The starting design was a 67-residue helical minibinder set against a largely helical face of a DUF3806 domain-containing protein from Idiomarina.

Target: MEESDAQELMKNLSDDAVTFAKSEFGAVLDYSPQSIIRIEHLITELRENFQSDIAQEKVLYTLSNILGAYCGECFIRQHGGSWLIEDDGEKNMVYLQAGEFTFPFPGVVYLNLVDRDSLSINDYYREASVKLGAQ

Starting binder: MKLADLLKNLKFDSSEELVENLVILFKILLGDEGVESFREKAKEYAKEHSDDEVIDFFVREYSRRQQ

Here is the predicted structure of the unmutated complex.
């Protein structure tokens, strides 16, 4: 999958996140950095109400990319950057590159969905912003 | 690229696994209304169509429900 395809994919998946949040949770996602807390709330709802369903690996992967795409698109609008996709032979690994750093927003959401003790997506977003600003 | 392309890059072990996963995604993303109707249609569709065509069928229903 080429880099231009990655940008298009992730932009479309982020729009799916916006629609999902509105239709199923009544939450408005406006691509602001402040809206990331709403992604954290959505993850909590998914963990609490769909636990057995998101135990399905491919469902988990799909949702992680949808919600992670939204977070990364917020980050791009705030800080710049672009999506990169790596094919590891089984699944595409998608992460955002900005400056000298990479930020695997889909992977962070993945961990938030399976491990309630992982660093929250909202805290991760803030730390990523600080890290990029320090460079 | 779109949701369909993400799903098509996944390797499902069987059409049964594919349909099961699409039904779960329908339930989560679109809610409980129409889930069982979608399940029945997807099972029937999968009997005569490839995995990619079944994914396209899901994405059409998904897009229609979001409008």
């Amino acid at each position: 999958m080429e880099e231009s395809d990655a940008q298009e994919l992730m932009k479309n998946l982020s729009d799916d996140a916006v629609t999902f949040a509105k239709s199923e949770f009544g939450a408005v996602l406006d691509y602001s950095p402040q809206s990331i807390i709403r992604i954290e709330h959505l993850i909590t709802e998914l963990r609490e109400n769909f636990q057995s369903d998101i135990a399905q690996e491919k469902v988990l992967y799909t949702l992680s990319n949808i919600l992670g795409a939204y977070c990364g698109e917020c980050f791009i609008r705030q800080h710049g950057g672009s999506w990169l996709i790596e094919d590891d032979g089984e699944k595409n690994m998608v992460y955002l590159q900005a400056g000298e750093f990479t930020f695997p927003f889909p992977g962070v959401v993945y961990l938030n969905l399976v491990d309630r003790d992982s660093l929250s997506i909202n805290d991760y977003y803030r730390e990523a912003s600080v890290k990029l600003g320090a460079q | 690229m779109k949701l369909a392309d993400l799903l098509k890059n996944l390797k499902f072990d069987s059409s049964e696994e594919l349909v099961e996963n699409l039904v779960i995604l329908f339930k989560i993303l679109l809610g409980d209304e129409g889930v069982e109707s979608f399940r029945e249609k997807a099972k029937e569709y999968a009997k005569e169509h490839s995995d990619d065509e079944v994914i396209d069928f899901f994405v059409r229903e998904y897009s229609r429900r979001q409008q």

The binder's first helix laid L3 and L6 on target L13, with L6 also reaching target Y61, T62 and N65. The following loop and binder E17 gathered around target K58. From the second helix, I24, L25, I28 and L29 covered a mostly nonpolar patch including target F20, F50, V59 and L63, while K27 paired with target D53. All structures here were computed, so every effect on binding is a prediction rather than a measurement.

Each trial altered the binder of the moment, the best so far, which we call the parent.

## Trial 1

For L6V, L10M, L25E and Q66M, the predicted verdict on binding was much worse. No reliable pose emerged. Binder L25 had rested on target V59, T62 and L63, where a charged glutamate would plausibly be unwelcome, though any of the replacements could have contributed.

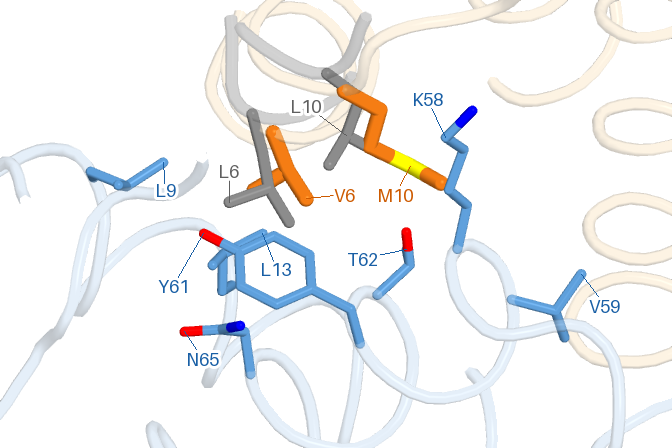
L6V and L10M overlaid on the parent's pose near target L13, K58 and Y61, with old side chains gray, new ones orange and target residues blue. In every panel, a dashed line is a polar contact in that particular model; the text follows the consensus of the predictions, so the two can differ.

## Trial 2

The M1F, L6M and L25I variant was predicted to bind far less avidly than the parent. It could not be placed confidently. Although all three replacements stayed nonpolar, binder positions 6 and 25 each touched several target residues, so shape may have mattered too.

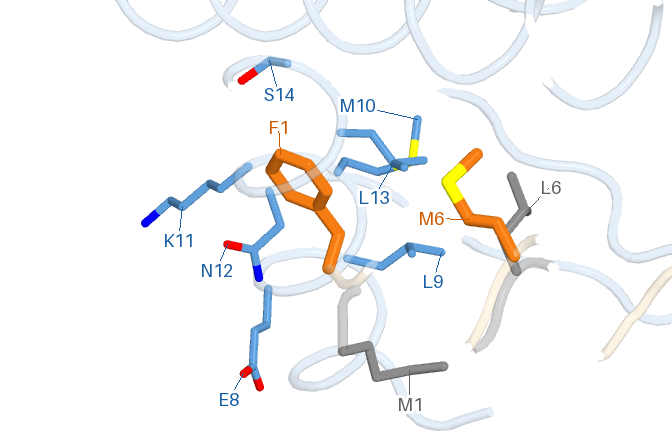
L6M and M1F overlaid on the parent's pose near target L9, N12 and L13.

## Trial 3

The L3T, N21V and L30G form was predicted to grip more tightly, and became the parent. Binder L3 had leaned on target L13; threonine instead hydrogen-bonded to target D16 through both backbone and side chain, and touched target I66. An aspartate is a natural partner for the exposed amides at a helix's start. In the second helix, V21 extended its contact from target V59 to Q56 and K58, while G30 remained marginal. Credit could not be divided.

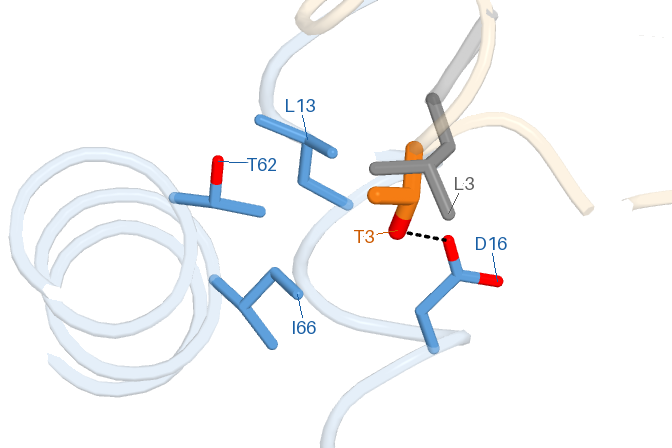
L3T beside target L13, D16 and I66.

## Trial 4

The M1F, L10W and V21Q variant was dropped, with far weaker predicted binding. Its pose was uncertain. Tryptophan may have been too bulky for the binder loop against target K58 and Y61, and glutamine put a polar group where valine had met target V59.

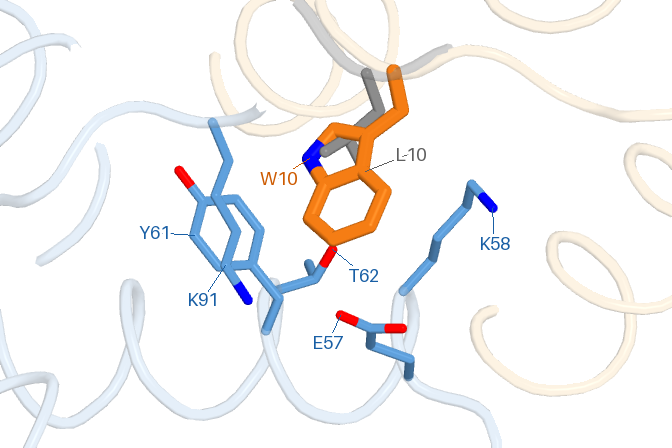
L10W near target K58, Y61 and T62.

## Trial 5

With K2N, L10M, F12Y and S63D, predicted affinity rose, giving a new parent. Binder N2 kept the backbone bond to target D16 and added hydrogen bonds to that residue and to the backbone of target N12. This short polar side chain was a plausible source of the gain, since binder M10 and Y12 preserved their predecessors' contacts and D63 made no lasting ones.

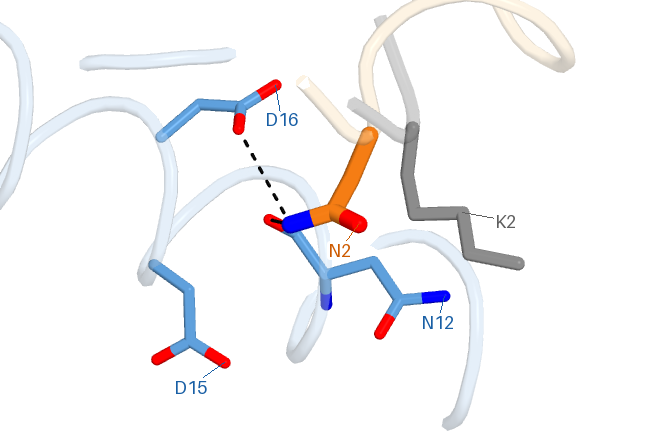
K2N beside target N12, D15 and D16.

## Trial 6

For D5R, N9M and R60E, the computed verdict was steady, and the parent stayed. On the first helix, R5 formed a salt bridge with the target's D5, and M9 reached target N92. Binder position 60 remained off the interface. The extra contacts brought no evident net benefit.

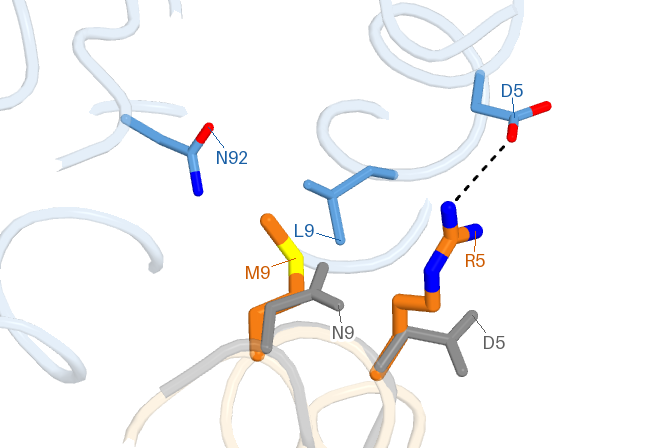
D5R and N9M near target D5, L9 and N92.

## Trial 7

The K11N, E20D, L25T and L29P variant was expected to bind far less avidly. No dependable pose was found. Threonine shrank the binder's contact residue for target V59, T62 and L63, while proline, replacing the leucine on target F20, could have distorted the second helix.

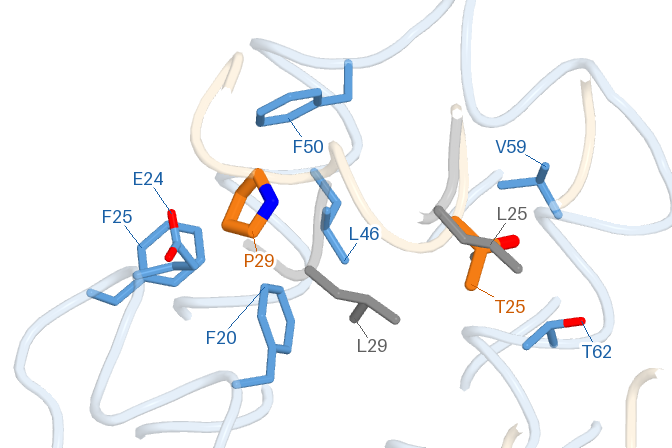
L29P and L25T overlaid on the parent's pose near target F20, V59 and T62.

## Trial 8

The D5R, E48T and R60E form gripped about as tightly as the parent in the model, and was not kept. Binder R5 again paired with the target's D5, while the other two positions lay away from the interface. Exposed salt bridges compete with water, which might explain the lack of gain.

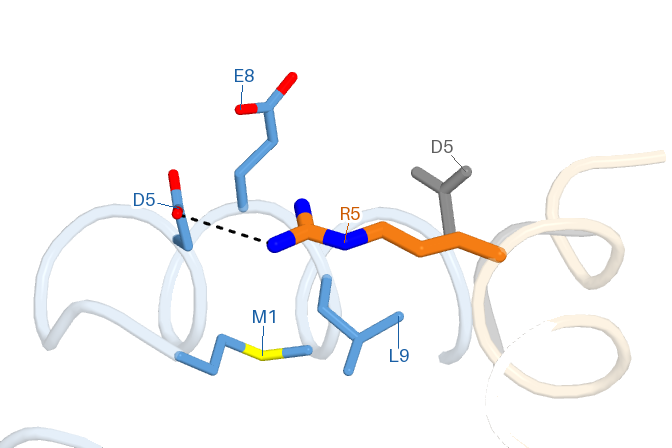
D5R beside target M1, D5 and L9.

## Trial 9

The T3D, L7I, L25I and I28A variant was set aside, predicted to bind far worse. The pose shifted. Binder D3 put a negative charge beside target D16, I25 lost target L63, and A28 gave up target F20, F50 and L63. Repulsion and poorer packing probably both counted.

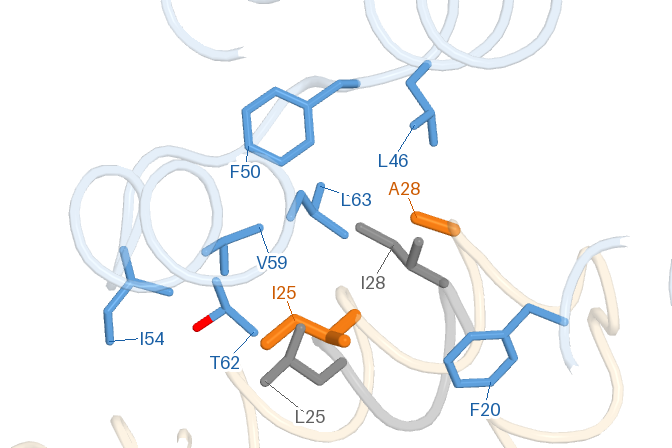
I28A and L25I near target F20, F50, V59 and L63.

## Trial 10

With D5F, Y12Q, K27H and G30H, predicted affinity fell steeply. Binder H27 touched target F50 but gave up the salt bridge to target D53, and Q12 traded packing on target K58 for a hydrogen bond. F5 found target M1 and L9, yet binder T3 lost its bonds to target D16. The lost polar anchors may have outweighed the additions.

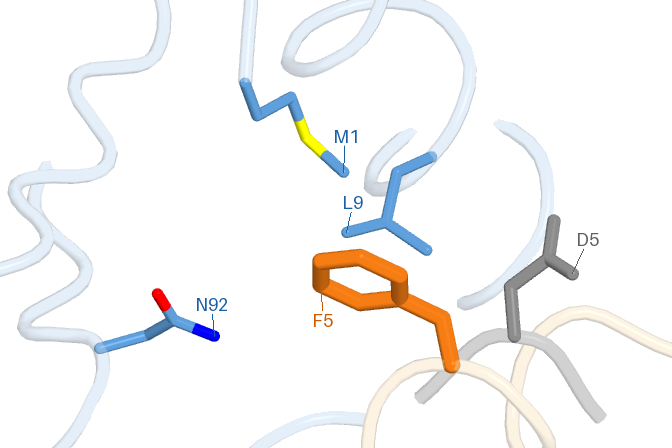
D5F near target M1, L9 and N92.

## Trial 11

For D5V, L6M, I24N and Q66L, the predicted verdict was much worse. Binder M6 retained leucine's partners, and V5 touched target L9. N24 hydrogen-bonded to target Q56 but left target V59, while binder I28 lost target F50. Thinner nonpolar packing along the second helix was one possible cause.

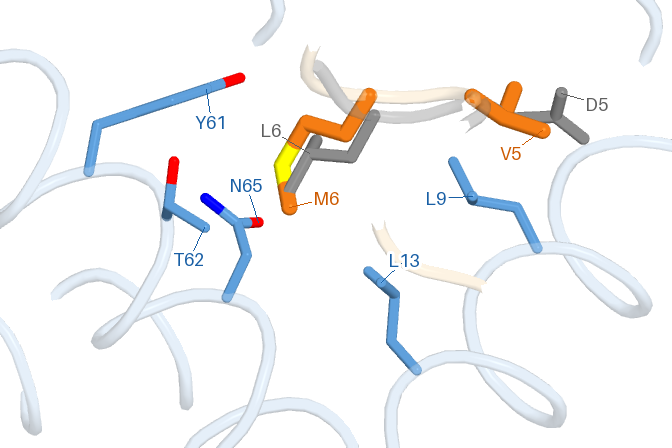
L6M and D5V near target L9, L13 and Y61.

## Trial 12

The N2K, T3L and M10L variant was predicted to bind less avidly than the parent. These replacements restored the starting residues, and both binder positions 2 and 3 lost their hydrogen bonds to target D16. A salt bridge from K2 to target E8 apparently did not compensate. Position 10 kept its partners, which pointed toward the polar pair as the important difference.

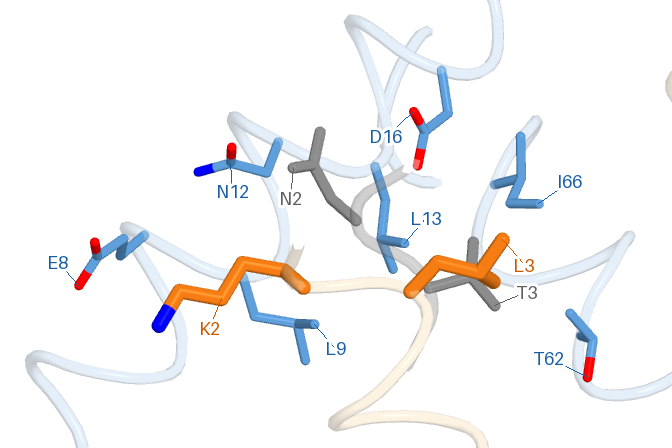
N2K and T3L near target E8, N12 and D16, with the old binder overlaid on the new pose.

## Trial 13

The L6R, E20R and Q66L form had a far looser predicted grip. Binder R6 kept only target L13, losing Y61, T62 and N65, and binder N2 lost its hydrogen bonds. The other two replacements only grazed the target, so a long, charged side chain in leucine's place was the likeliest problem.

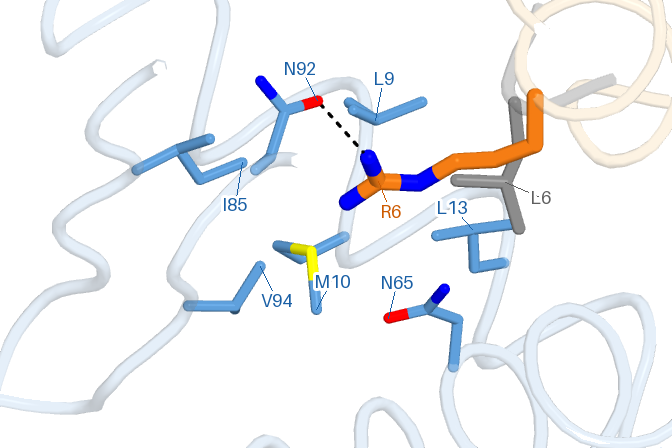
L6R near target L9, L13 and N65.

## Trial 14

The M1F, N2R, E17N and I28N variant was discarded, with much poorer predicted binding. No trustworthy pose resulted. The replacements removed the asparagine bonded to target D16, the charge paired with target K58, and the isoleucine against target F20, F50 and L63. Any could have been costly.

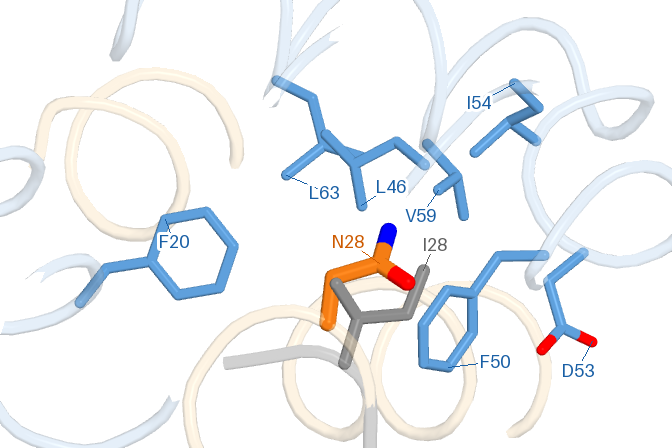
I28N overlaid on the parent's pose near target F20, F50 and L63.

## Trial 15

With L7V, E20R and L29Q, computed affinity fell sharply. The binder's placement was unresolved. Its positions 7 and 20 had hardly met the target, so suspicion fell on the polar glutamine replacing leucine against target F20, although effects on the binder's fold were also possible.

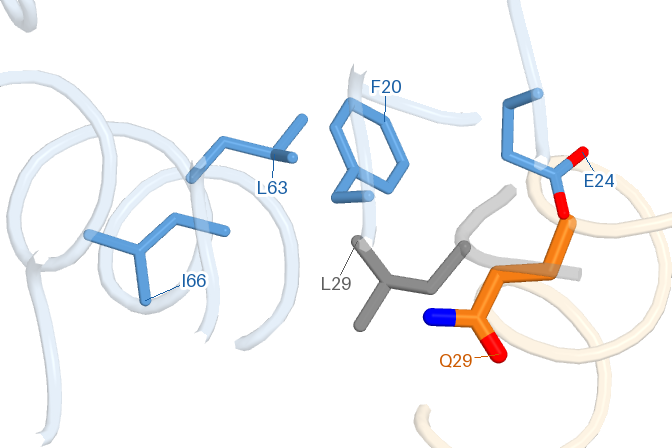
L29Q near target F20, L63 and I66.

## Trial 16

For M1V, Y12I, E20D and K27Q, the modeled verdict was far worse. There was no convincing pose to inspect. The binder had given up its aromatic ring against target K58 and its positive charge beside target D53, either of which might have mattered.

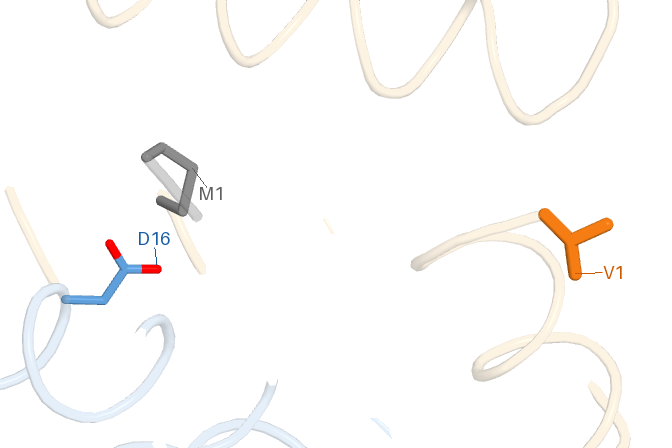
M1V overlaid on the parent's pose near target D16.

## Trial 17

The E17K, L25H and G31L variant was expected to bind much less avidly. It found no settled pose. Binder K17 would face target K58 with a like charge, and H25 would bring polarity against target V59 and L63. Leucine might also have strained the loop where binder G31 had bonded through its backbone to target E24.

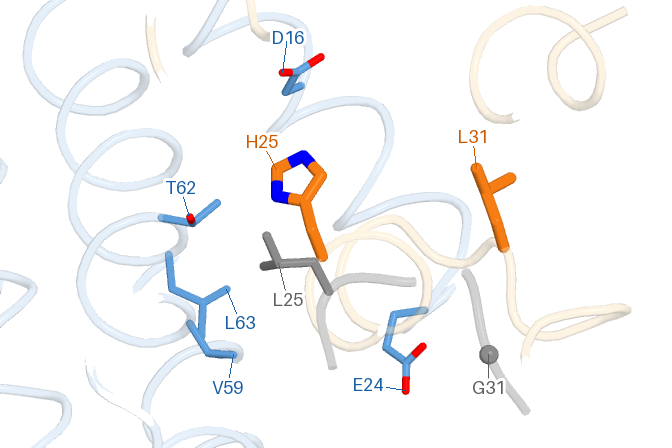
L25H and G31L near target E24, V59 and L63.

## Trial 18

The E20D, L29Q and G30P form was predicted to grip far less tightly. None of the new residues held a lasting contact, so binder position 29 lost target F20. Binder N2 also lost a hydrogen bond to target D16. Proline may have disturbed the end of the second helix.

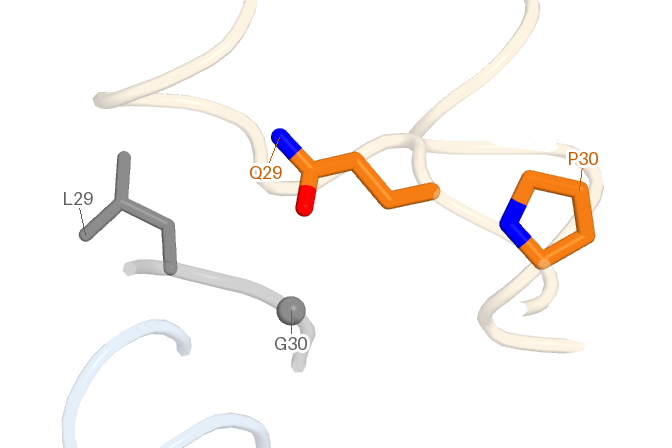
L29Q and G30P, with the old binder overlaid on the new pose and no target residue close enough to draw.

## Trial 19

The N9M, D32P, V59A and Q66I variant was a keeper, with better predicted binding. Binder M9 reached target M1 and N92, and binder L29 regained target L63. I66 only brushed the target, while P32 and A59 made no lasting contact. N9M had brought no gain in different company in trial 6, so the contacts did not fully explain this result.

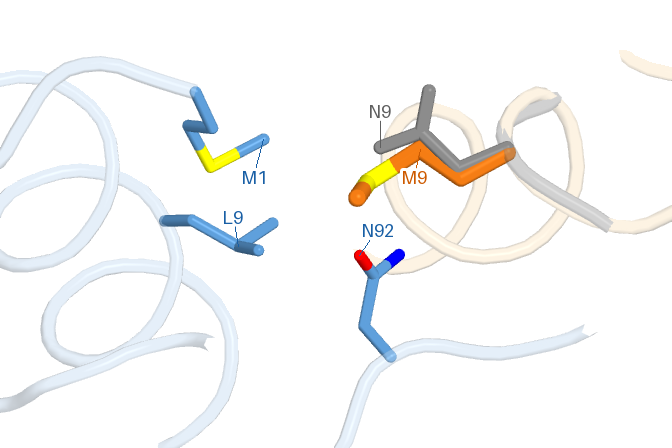
N9M beside target M1, L9 and N92.

## What the predictions favored

The best design combined the replacements of trials 3, 5 and 19. It had a confidently modeled interface and far better predicted binding than the start.

Final binder: MNTADLLKMMKYDSSEELVEVLVILFKILGGPEGVESFREKAKEYAKEHSDDEVIDFFAREYDRRIQ

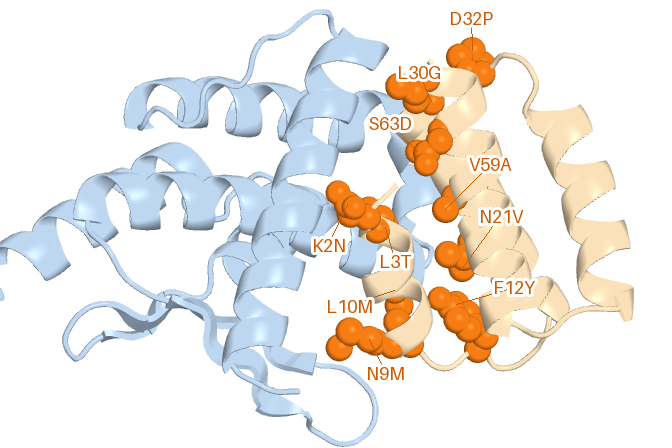
The final complex, with the target pale blue, the binder pale orange and side chains differing from the start as orange spheres.

The predictions favored a nonpolar core: binder L6 against target L13 and Y61, and V21, I24, L25, I28 and L29 across target F20, F50, V59 and L63. Every variant that altered position 6, 24, 25, 28 or 29 fared far worse, even with similar side chains, although always alongside other replacements.

Around that core, they favored small, neutral hydrogen-bonding residues at binder positions 2 and 3 for target N12 and D16. Target K58 was suited by binder E17, an aromatic ring at 12 and leucine or methionine at 10, and target D53 by binder K27. The changes to avoid, on these predictions, were polar or smaller side chains in the core, proline in the second helix, and like charges facing target D16 or K58.